The target is protein TonB from Chromatiaceae, possibly a single domain of it: MHAGTTPSKRTESRTEQTGVDRPARPIAGNPPPRYPRRARRQGVEGRVLIRVVVGADGRVGATTLIESSGHRLLDDAALRAVARWRFAPAWQAGRAVAAQLTVPVIFRLESG

The starting binder is a nanobody, numbered sequentially along its chain: QVQLVESGGGLVQAGGSLRLSCAASGIIFSISGMGWYRQAPGKERELVAGIFFDDGTKYYADSVKGRFTISRDNAKNTVYLQMNSLKPEDTAVYYCAAGSPDDPGDNYWGQGTQVTVSS

Structure prediction before any mutation:
Amino acid sequence: MHAGTTPSKRTESRTEQTGVDRPARPIAGNPPPRYPRRARRQGVEGRVLIRVVVGADGRVGATTLIESSGHRLLDDAALRAVARWRFAPAWQAGRAVAAQLTVPVIFRLESG
Amino acid sequence: QVQLVESGGGLVQAGGSLRLSCAASGIIFSISGMGWYRQAPGKERELVAGIFFDDGTKYYADSVKGRFTISRDNAKNTVYLQMNSLKPEDTAVYYCAAGSPDDPGDNYWGQGTQVTVSS
Repeated sequence: MHAGTTPSKRTESRTEQTGVDRPARPIAGNPPPRYPRRARRQGVEGRVLIRVVVGADGRVGATTLIESSGHRLLDDAALRAVARWRFAPAWQAGRAVAAQLTVPVIFRLESG
Repeated sequence: QVQLVESGGGLVQAGGSLRLSCAASGIIFSISGMGWYRQAPGKERELVAGIFFDDGTKYYADSVKGRFTISRDNAKNTVYLQMNSLKPEDTAVYYCAAGSPDDPGDNYWGQGTQVTVSS
């Protein structure tokens, strides 16, 4: 699979429309959520989907739980972590704008 | 698995320059971007610079803008940090990080390279 072989630069309609020209994106190095001790001890794993409003400054505003992991401890840990994350803001018409995106947060225990 | 190896650190006089490299290997097509962080003794790790792989957008901490430049060699999956006009305050261990698009909190880290700027 070669994610970089299809030229995305050929899709130019976004730069000429009212939609965003660049989406908001998380920067590299954002810290993971702390795995809740009780959840780790009980072997609980899961995936949380969170809708994030990213301001024009790249900071997280509102967060909304879109898909629960099924475990409150994991959901809460994910929301706390994402609130501290940093993003590159979305861009439209040459300036940074607030935008939303959905980010996954994965709790997986190390397997041997 | 992705492994990151930093190189290029060393001792340099204030006003000098160094170029750091971070070579990524392993399952590298899953990396969405890379960044540099640094940590001085007794301080928290802080962002220095980064680059997104999809469109090449770069970002910098205010303290290094105009002095440091991040760049990428797509053919080698290597990211560079050119550090000019170095100050003693830039002394730190510099770490490379790589982000995953499938789990933004799951990052890969290198072992770090020491940069020491003497006055």

All structures and binding effects here are computed predictions, and none is an experimental measurement.

## Trial 1: CDR3

Is predicted binding preserved, improved or reduced following Gly105→Tyr? Reduced. The binder's Gly105 only grazes target Asn30, Pro31, Pro32 and Trp85. Tyrosine packs against target Trp85 and Pro104, but the pose shifts: binder Thr57 loses its hydrogen bonds to target Arg22 and Arg25, and binder Asp103 leaves target Ile106. The ring seems to cost more elsewhere than it gains locally, and the starting design remains the parent sequence.

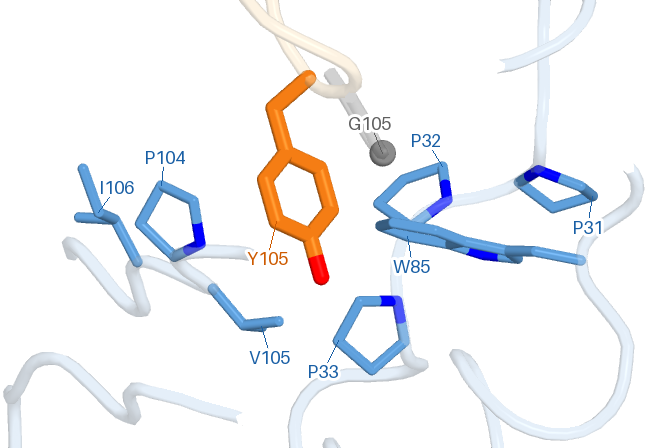
Gly105→Tyr near target Trp85 and Pro104, with the old side chain gray, the new one orange and target residues blue. Here and below, any dashes link polar atoms that lie close in one sampled model; the text follows the consensus of the predictions, so the two can differ.

## Trial 2: CDR2

Thr57→Val: keep or toss, going by predicted binding? Keep; it improves. The binder's threonine hydrogen-bonds to target Arg22 and Arg25, whereas valine, similar in shape but nonpolar, packs against Arg22. Exposed hydrogen bonds compete with water, so covering the hydrocarbon part of an arginine may be worth more. Val57 joins the parent sequence.

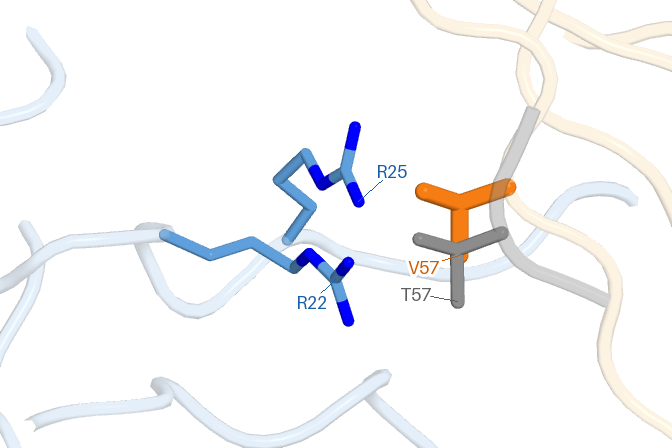
Thr57→Val beside target Arg22 and Arg25.

## Trial 3: CDR2 and CDR3

Can Asp54→Gly + Asp102→Ala be regarded as beneficial for engaging the target? No, the pair is predicted to be very detrimental. Binder Asp54 forms a salt bridge with target Arg25, while glycine makes no lasting contact. Position 102 only brushes target Pro104 and Ile106 with either side chain. The missing salt bridge is the likelier cause, though the substitutions are not tested separately.

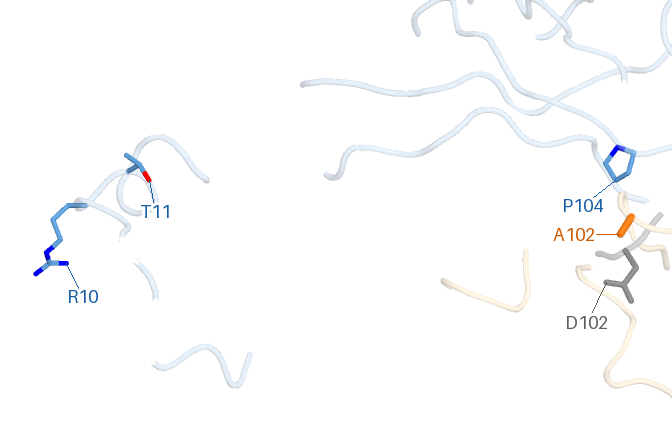
Asp102→Ala with target Arg10, Thr11 and Pro104.

## Trial 4: CDR3

Does Asn107→Leu favour binding or disfavour it? The model strongly disfavours it. Binder Asn107 packs against target Gly29 and hydrogen-bonds to the backbone of Gly29 and Asn30. With leucine, no reliable pose emerges. Leucine is of similar size but has no side-chain amide, which suggests that this stretch of target backbone needs a polar partner.

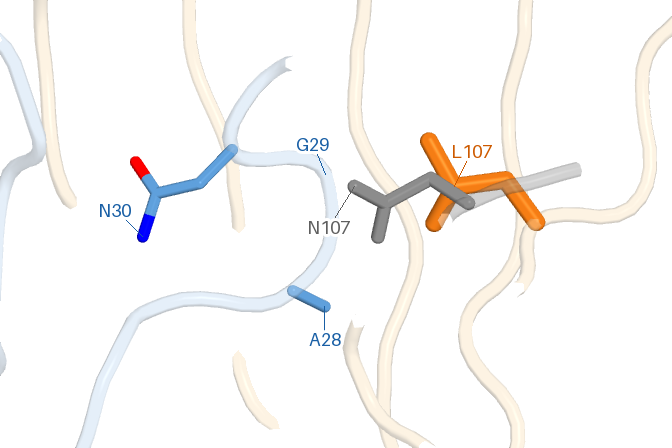
Asn107→Leu beside target Ala28, Gly29 and Asn30.

## Trial 5: CDR2

Does modelled binding hold, rise or fall after Phe52→Arg + Tyr59→Ser? It falls sharply. Binder Phe52 lies against target Arg25, Pro26, Ile27 and Ala88, while Tyr59 rests on Ile27 and hydrogen-bonds to the Ala28 backbone. The variant cannot be placed with confidence. Losing both rings and bringing a positive charge near Arg25 could each contribute, and their effects cannot be separated.

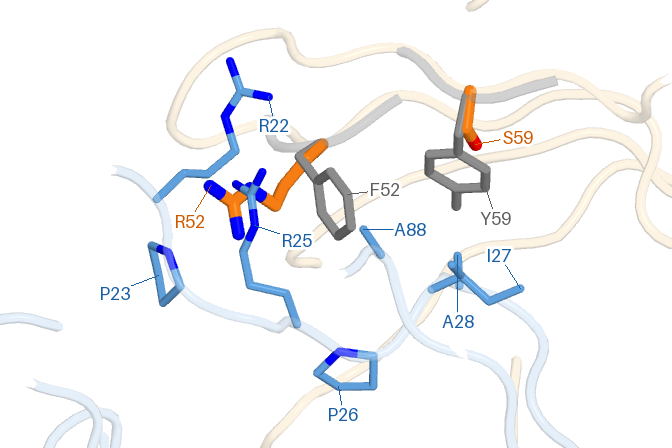
Phe52→Arg + Tyr59→Ser laid onto the parent sequence's pose, near target Arg25, Pro26, Ile27, Ala28 and Ala88.

## Trial 6: CDR1

Should Gly35→Trp be kept or tossed? Tossed; predicted binding is far worse. Binder Gly35 makes only glancing contact with target Ala28, and the tryptophan variant has no dependable pose. A light contact need not mean spare room: glycine may be what lets the target loop come so close.

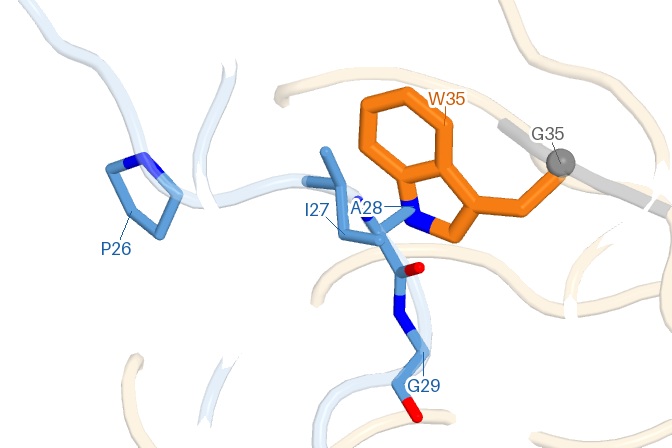
Gly35→Trp laid onto the parent sequence's pose, near target Ile27, Ala28 and Gly29.

## Trial 7: CDR2 and CDR3

Is Phe53→Ile + Asp106→Lys expected to benefit engagement of the target? Yes, it is beneficial. Neither binder position touches the target consistently, before or after, so the contacts do not explain the gain. Loop shape or overall charge might matter, but neither substitution can be credited alone. Both enter the parent sequence.

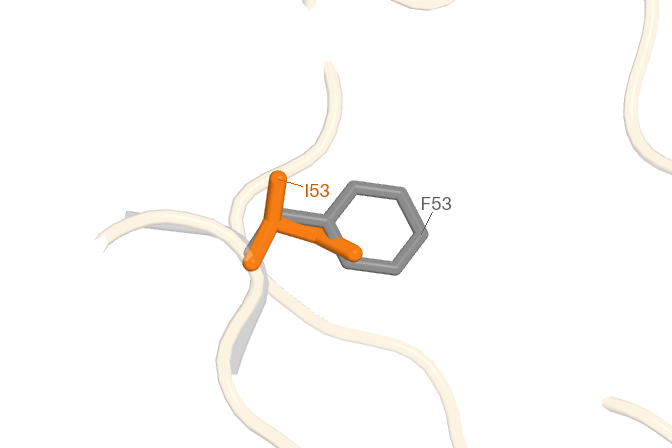
Phe53→Ile, with no target residue near enough to be drawn.

## Trial 8: CDR3

Does Pro104→Ile work for or against predicted binding? Against it. The binder's proline nestles against target Pro26, Trp85 and the target's own Pro104. Isoleucine retains Pro26 and Trp85 but exchanges target Pro104 for Val103. Both side chains are nonpolar, so proline's advantage probably lies in its compact ring or in the way it stiffens CDR3.

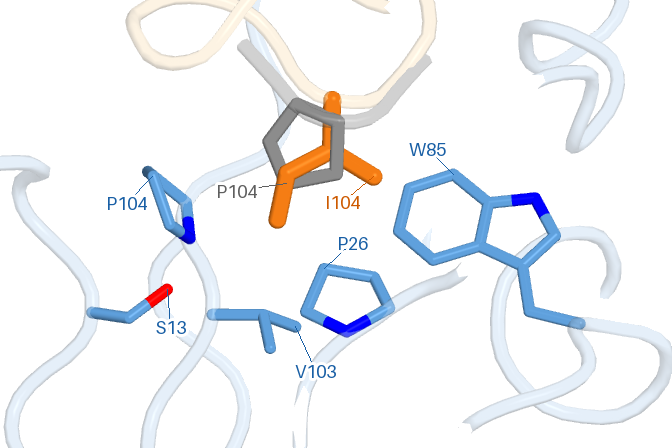
Pro104→Ile among target Pro26, Trp85, Val103 and Pro104.

## Trial 9: CDR2

Is computed binding preserved, improved or reduced with Tyr59→Phe? Reduced. The binder's ring still packs against target Ile27, but without a hydroxyl it loses the hydrogen bond to the Ala28 backbone. Since so little else changes, this is good evidence within the model that the bond contributes.

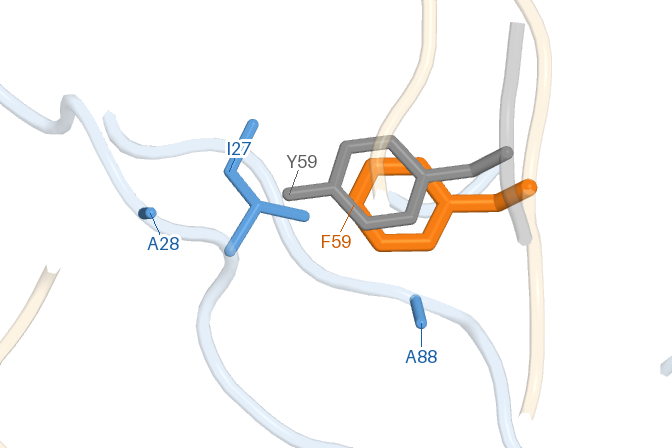
Tyr59→Phe near target Ile27, Ala28 and Ala88.

## Trial 10: CDR2

Tyr59→Lys: keep or toss? Toss; binding is expected to worsen. Lysine merely skims target Ile27, Asp57 and Phe87, giving up both the tyrosine's packing and its bond to Ala28. No salt bridge with Asp57 appears in return. A flexible chain seems a poor replacement for a ring that holds its polar tip in place.

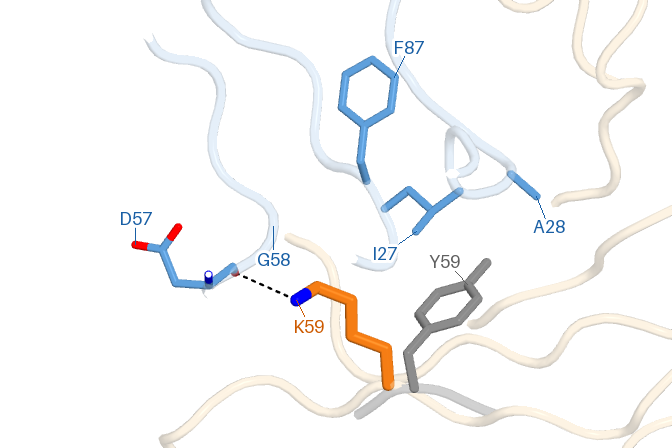
Tyr59→Lys near target Ile27, Ala28, Asp57 and Phe87.

## Trial 11: CDR1

Can Gly35→Asn be considered helpful for binding? No, the prediction is that it does considerable harm. Where the binder's glycine hardly meets target Ala28, asparagine packs against it and hydrogen-bonds to its backbone. However, binder Tyr59 loses its own bond to that backbone. Together with the tryptophan result, this suggests that a side chain here crowds the target loop, even when it makes plausible contacts.

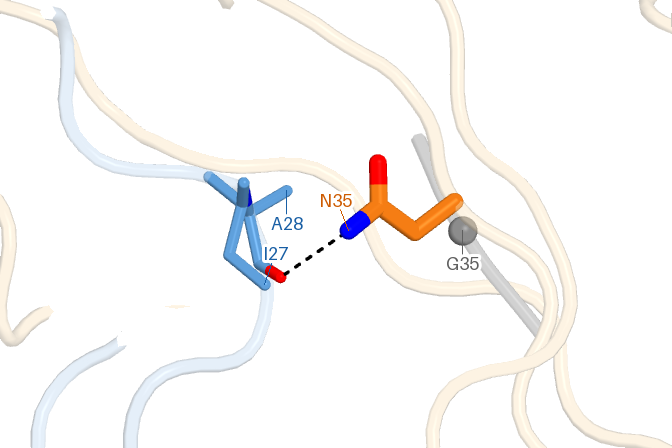
Gly35→Asn beside target Ile27 and Ala28.

## Trial 12: CDR2

Does Tyr59→Arg favour or disfavour modelled binding? It disfavours it. Arginine hydrogen-bonds to the backbone of target Phe87 and packs against Ala88, abandoning the tyrosine's partners, Ile27 and Ala28. Binder framework residue Leu47 also loses contact with Ile27. As with phenylalanine and lysine, the bond to Ala28 is gone, and the new contacts apparently do not compensate.

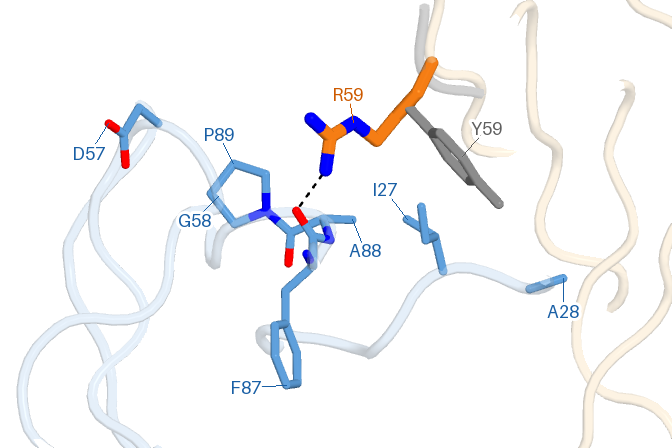
Tyr59→Arg near target Ile27, Ala28, Phe87 and Ala88.

## Trial 13: CDR1

Is binding predicted to hold, strengthen or weaken after Gly33→His? To weaken greatly. Binder Gly33 scarcely reaches target Ala28, whereas histidine packs against Ile27 and Ala28 and hydrogen-bonds to the Ala28 backbone. These added contacts do not account for the loss. One possibility is that a bulky, polar ring is costly to bury here.

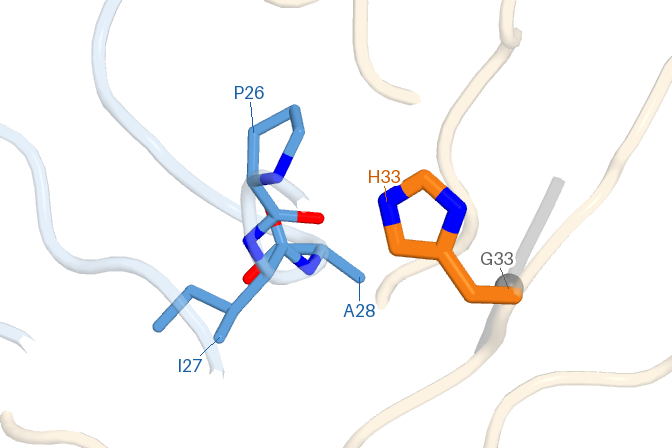
Gly33→His beside target Pro26, Ile27 and Ala28.

## Trial 14: CDR3

For binding, is Asp103→Lys one to keep or to toss? Toss; the computed result is much worse. Binder Asp103 packs against target Ile106, and lysine finds no stable partner. Besides removing that contact, the substitution reverses the charge, which may unsettle CDR3 or suit this arginine-rich target poorly.

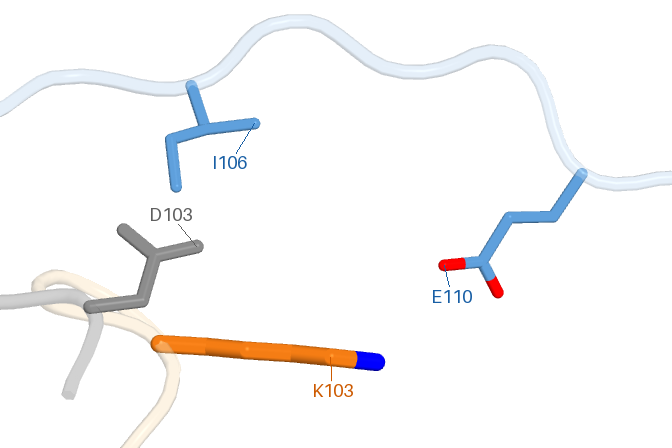
Asp103→Lys near target Ile106 and Glu110.

## Trial 15: CDR2 and CDR3

Would Phe52→Leu + Gly105→Phe benefit engagement of the target? No, it is highly detrimental in the model. In the current parent sequence, Phe52 covers target Arg25, Pro26 and Ala88; leucine misses Pro26. Phe105 turns the glycine's faint contacts into packing against target Pro32, Pro33, Trp85 and Val105. Meanwhile, binder Asp103 parts from target Ile106, and binder Pro104 from target Pro104. The blame cannot be divided, but the disturbance in CDR3 resembles that seen with tyrosine at 105.

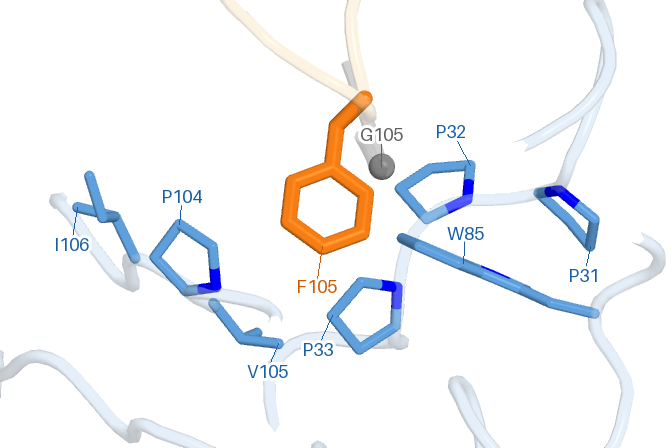
Gly105→Phe near target Pro32, Pro33, Trp85 and Val105.

## Trial 16: CDR2 and CDR3

Is binding expected to gain or suffer from Asp55→Pro + Ala97→Val? To suffer. Binder Asp55 forms a salt bridge with target Arg25, which proline only grazes. Neighbouring Asp54 also trades its salt bridge to Arg25 for a backbone hydrogen bond. Val97 packs against target Ala28 and Gly29, which alanine only brushes, and binder Phe52 regains contact with Ile27. The lost charge pairing plausibly outweighs this packing, although neither substitution is isolated.

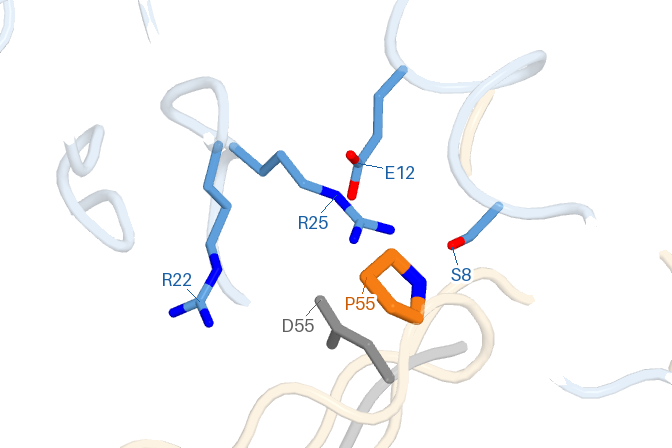
Asp55→Pro near target Arg22 and Arg25.

## Trial 17: CDR3

Is predicted binding maintained, improved or reduced following Asp103→Leu? Reduced. Leucine packs against target Ile106 just as the binder's aspartate does, so the contacts leave the decline unexplained. It does less damage than lysine, which would fit both the packing and the negative charge being useful.

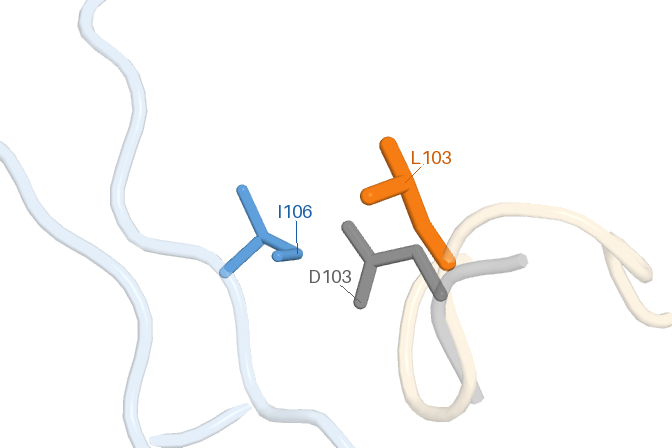
Asp103→Leu beside target Ile106.

## Trial 18: CDR2

Asp55→Arg: keep or toss, as far as the model can tell? Toss; binding worsens greatly. The salt bridge with target Arg25 disappears, and the binder's new arginine makes no sustained contact. Binder Phe52 picks up target Ile27, evidently to little avail. This single substitution supports the inference that Arg25 wants a negative neighbour and may repel a positive one.

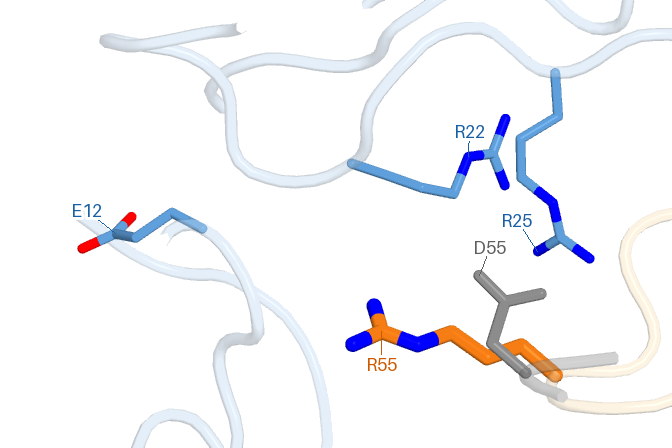
Asp55→Arg near target Glu12, Arg22 and Arg25.

## Trial 19: CDR1

Can Gly33→Val be regarded as beneficial for predicted binding? Yes, it is beneficial. Valine replaces the glycine's faint touch on target Ala28 with packing against Ile27 and Ala28. Elsewhere, binder Lys106 gains a salt bridge with target Glu110. Histidine reaches the same pair of loop residues yet fares far worse than glycine, so the site appears to suit a small, nonpolar side chain. Val33 is carried forward.

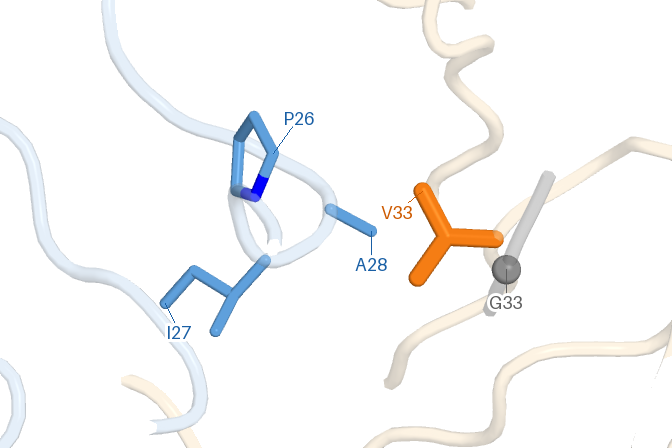
Gly33→Val beside target Pro26, Ile27 and Ala28.

## What does this target want?

The best design carries Gly33→Val + Phe53→Ile + Thr57→Val + Asp106→Lys. It is predicted to bind far better than the starting nanobody, with a confidently modelled interface.

Its sequence is: QVQLVESGGGLVQAGGSLRLSCAASGIIFSISVMGWYRQAPGKERELVAGIFIDDGVKYYADSVKGRFTISRDNAKNTVYLQMNSLKPEDTAVYYCAAGSPDDPGKNYWGQGTQVTVSS

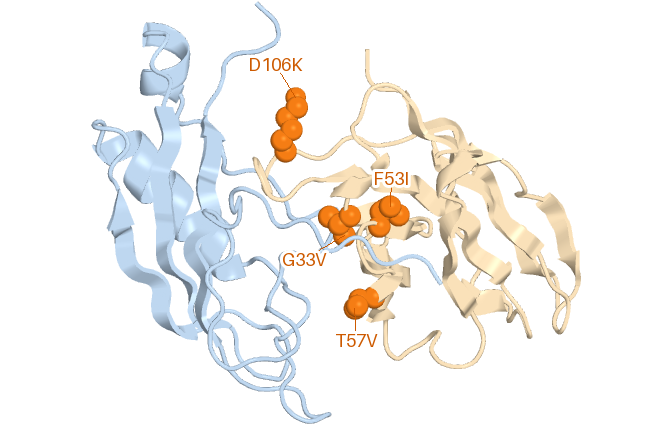
The whole final complex, with the target pale blue, the binder pale orange and side chains that differ from the start shown as orange spheres.

The predictions favour a binder that closely follows the target loop from Arg22 to Asn30. At the arginine end, they favour acidic residues at binder positions 54 and 55 to pair with Arg25, nonpolar Val57 against Arg22, and Phe52 over Arg25, Pro26 and Ala88. The evidence for Asp54 and Phe52 comes only from combined substitutions.

Further along, target Ile27 and Ala28 suit a small hydrophobic residue at binder position 33, with glycine left at 35. The target backbone calls for well-placed polar partners: Tyr59 for Ala28, and Asn107 for Gly29 and Asn30. The binder's framework residues Tyr37, Leu47 and Trp109 also pack along this stretch, with Tyr37 hydrogen-bonding to the Ala28 backbone, though none is varied here.

In CDR3, the predictions favour Pro104 against target Pro26, Trp85 and Pro104, Asp103 against target Ile106, and glycine at 105. Binder Lys106 can pair with target Glu110, but its contribution is never isolated.

They argue against positive charge at binder positions 55 and 103, added bulk at 35 and 105, histidine at 33, and removing the hydrogen-bonding groups at 59 and 107. New contacts alone are a poor guide, since several variants gain them while disturbing existing ones and are predicted to bind less well.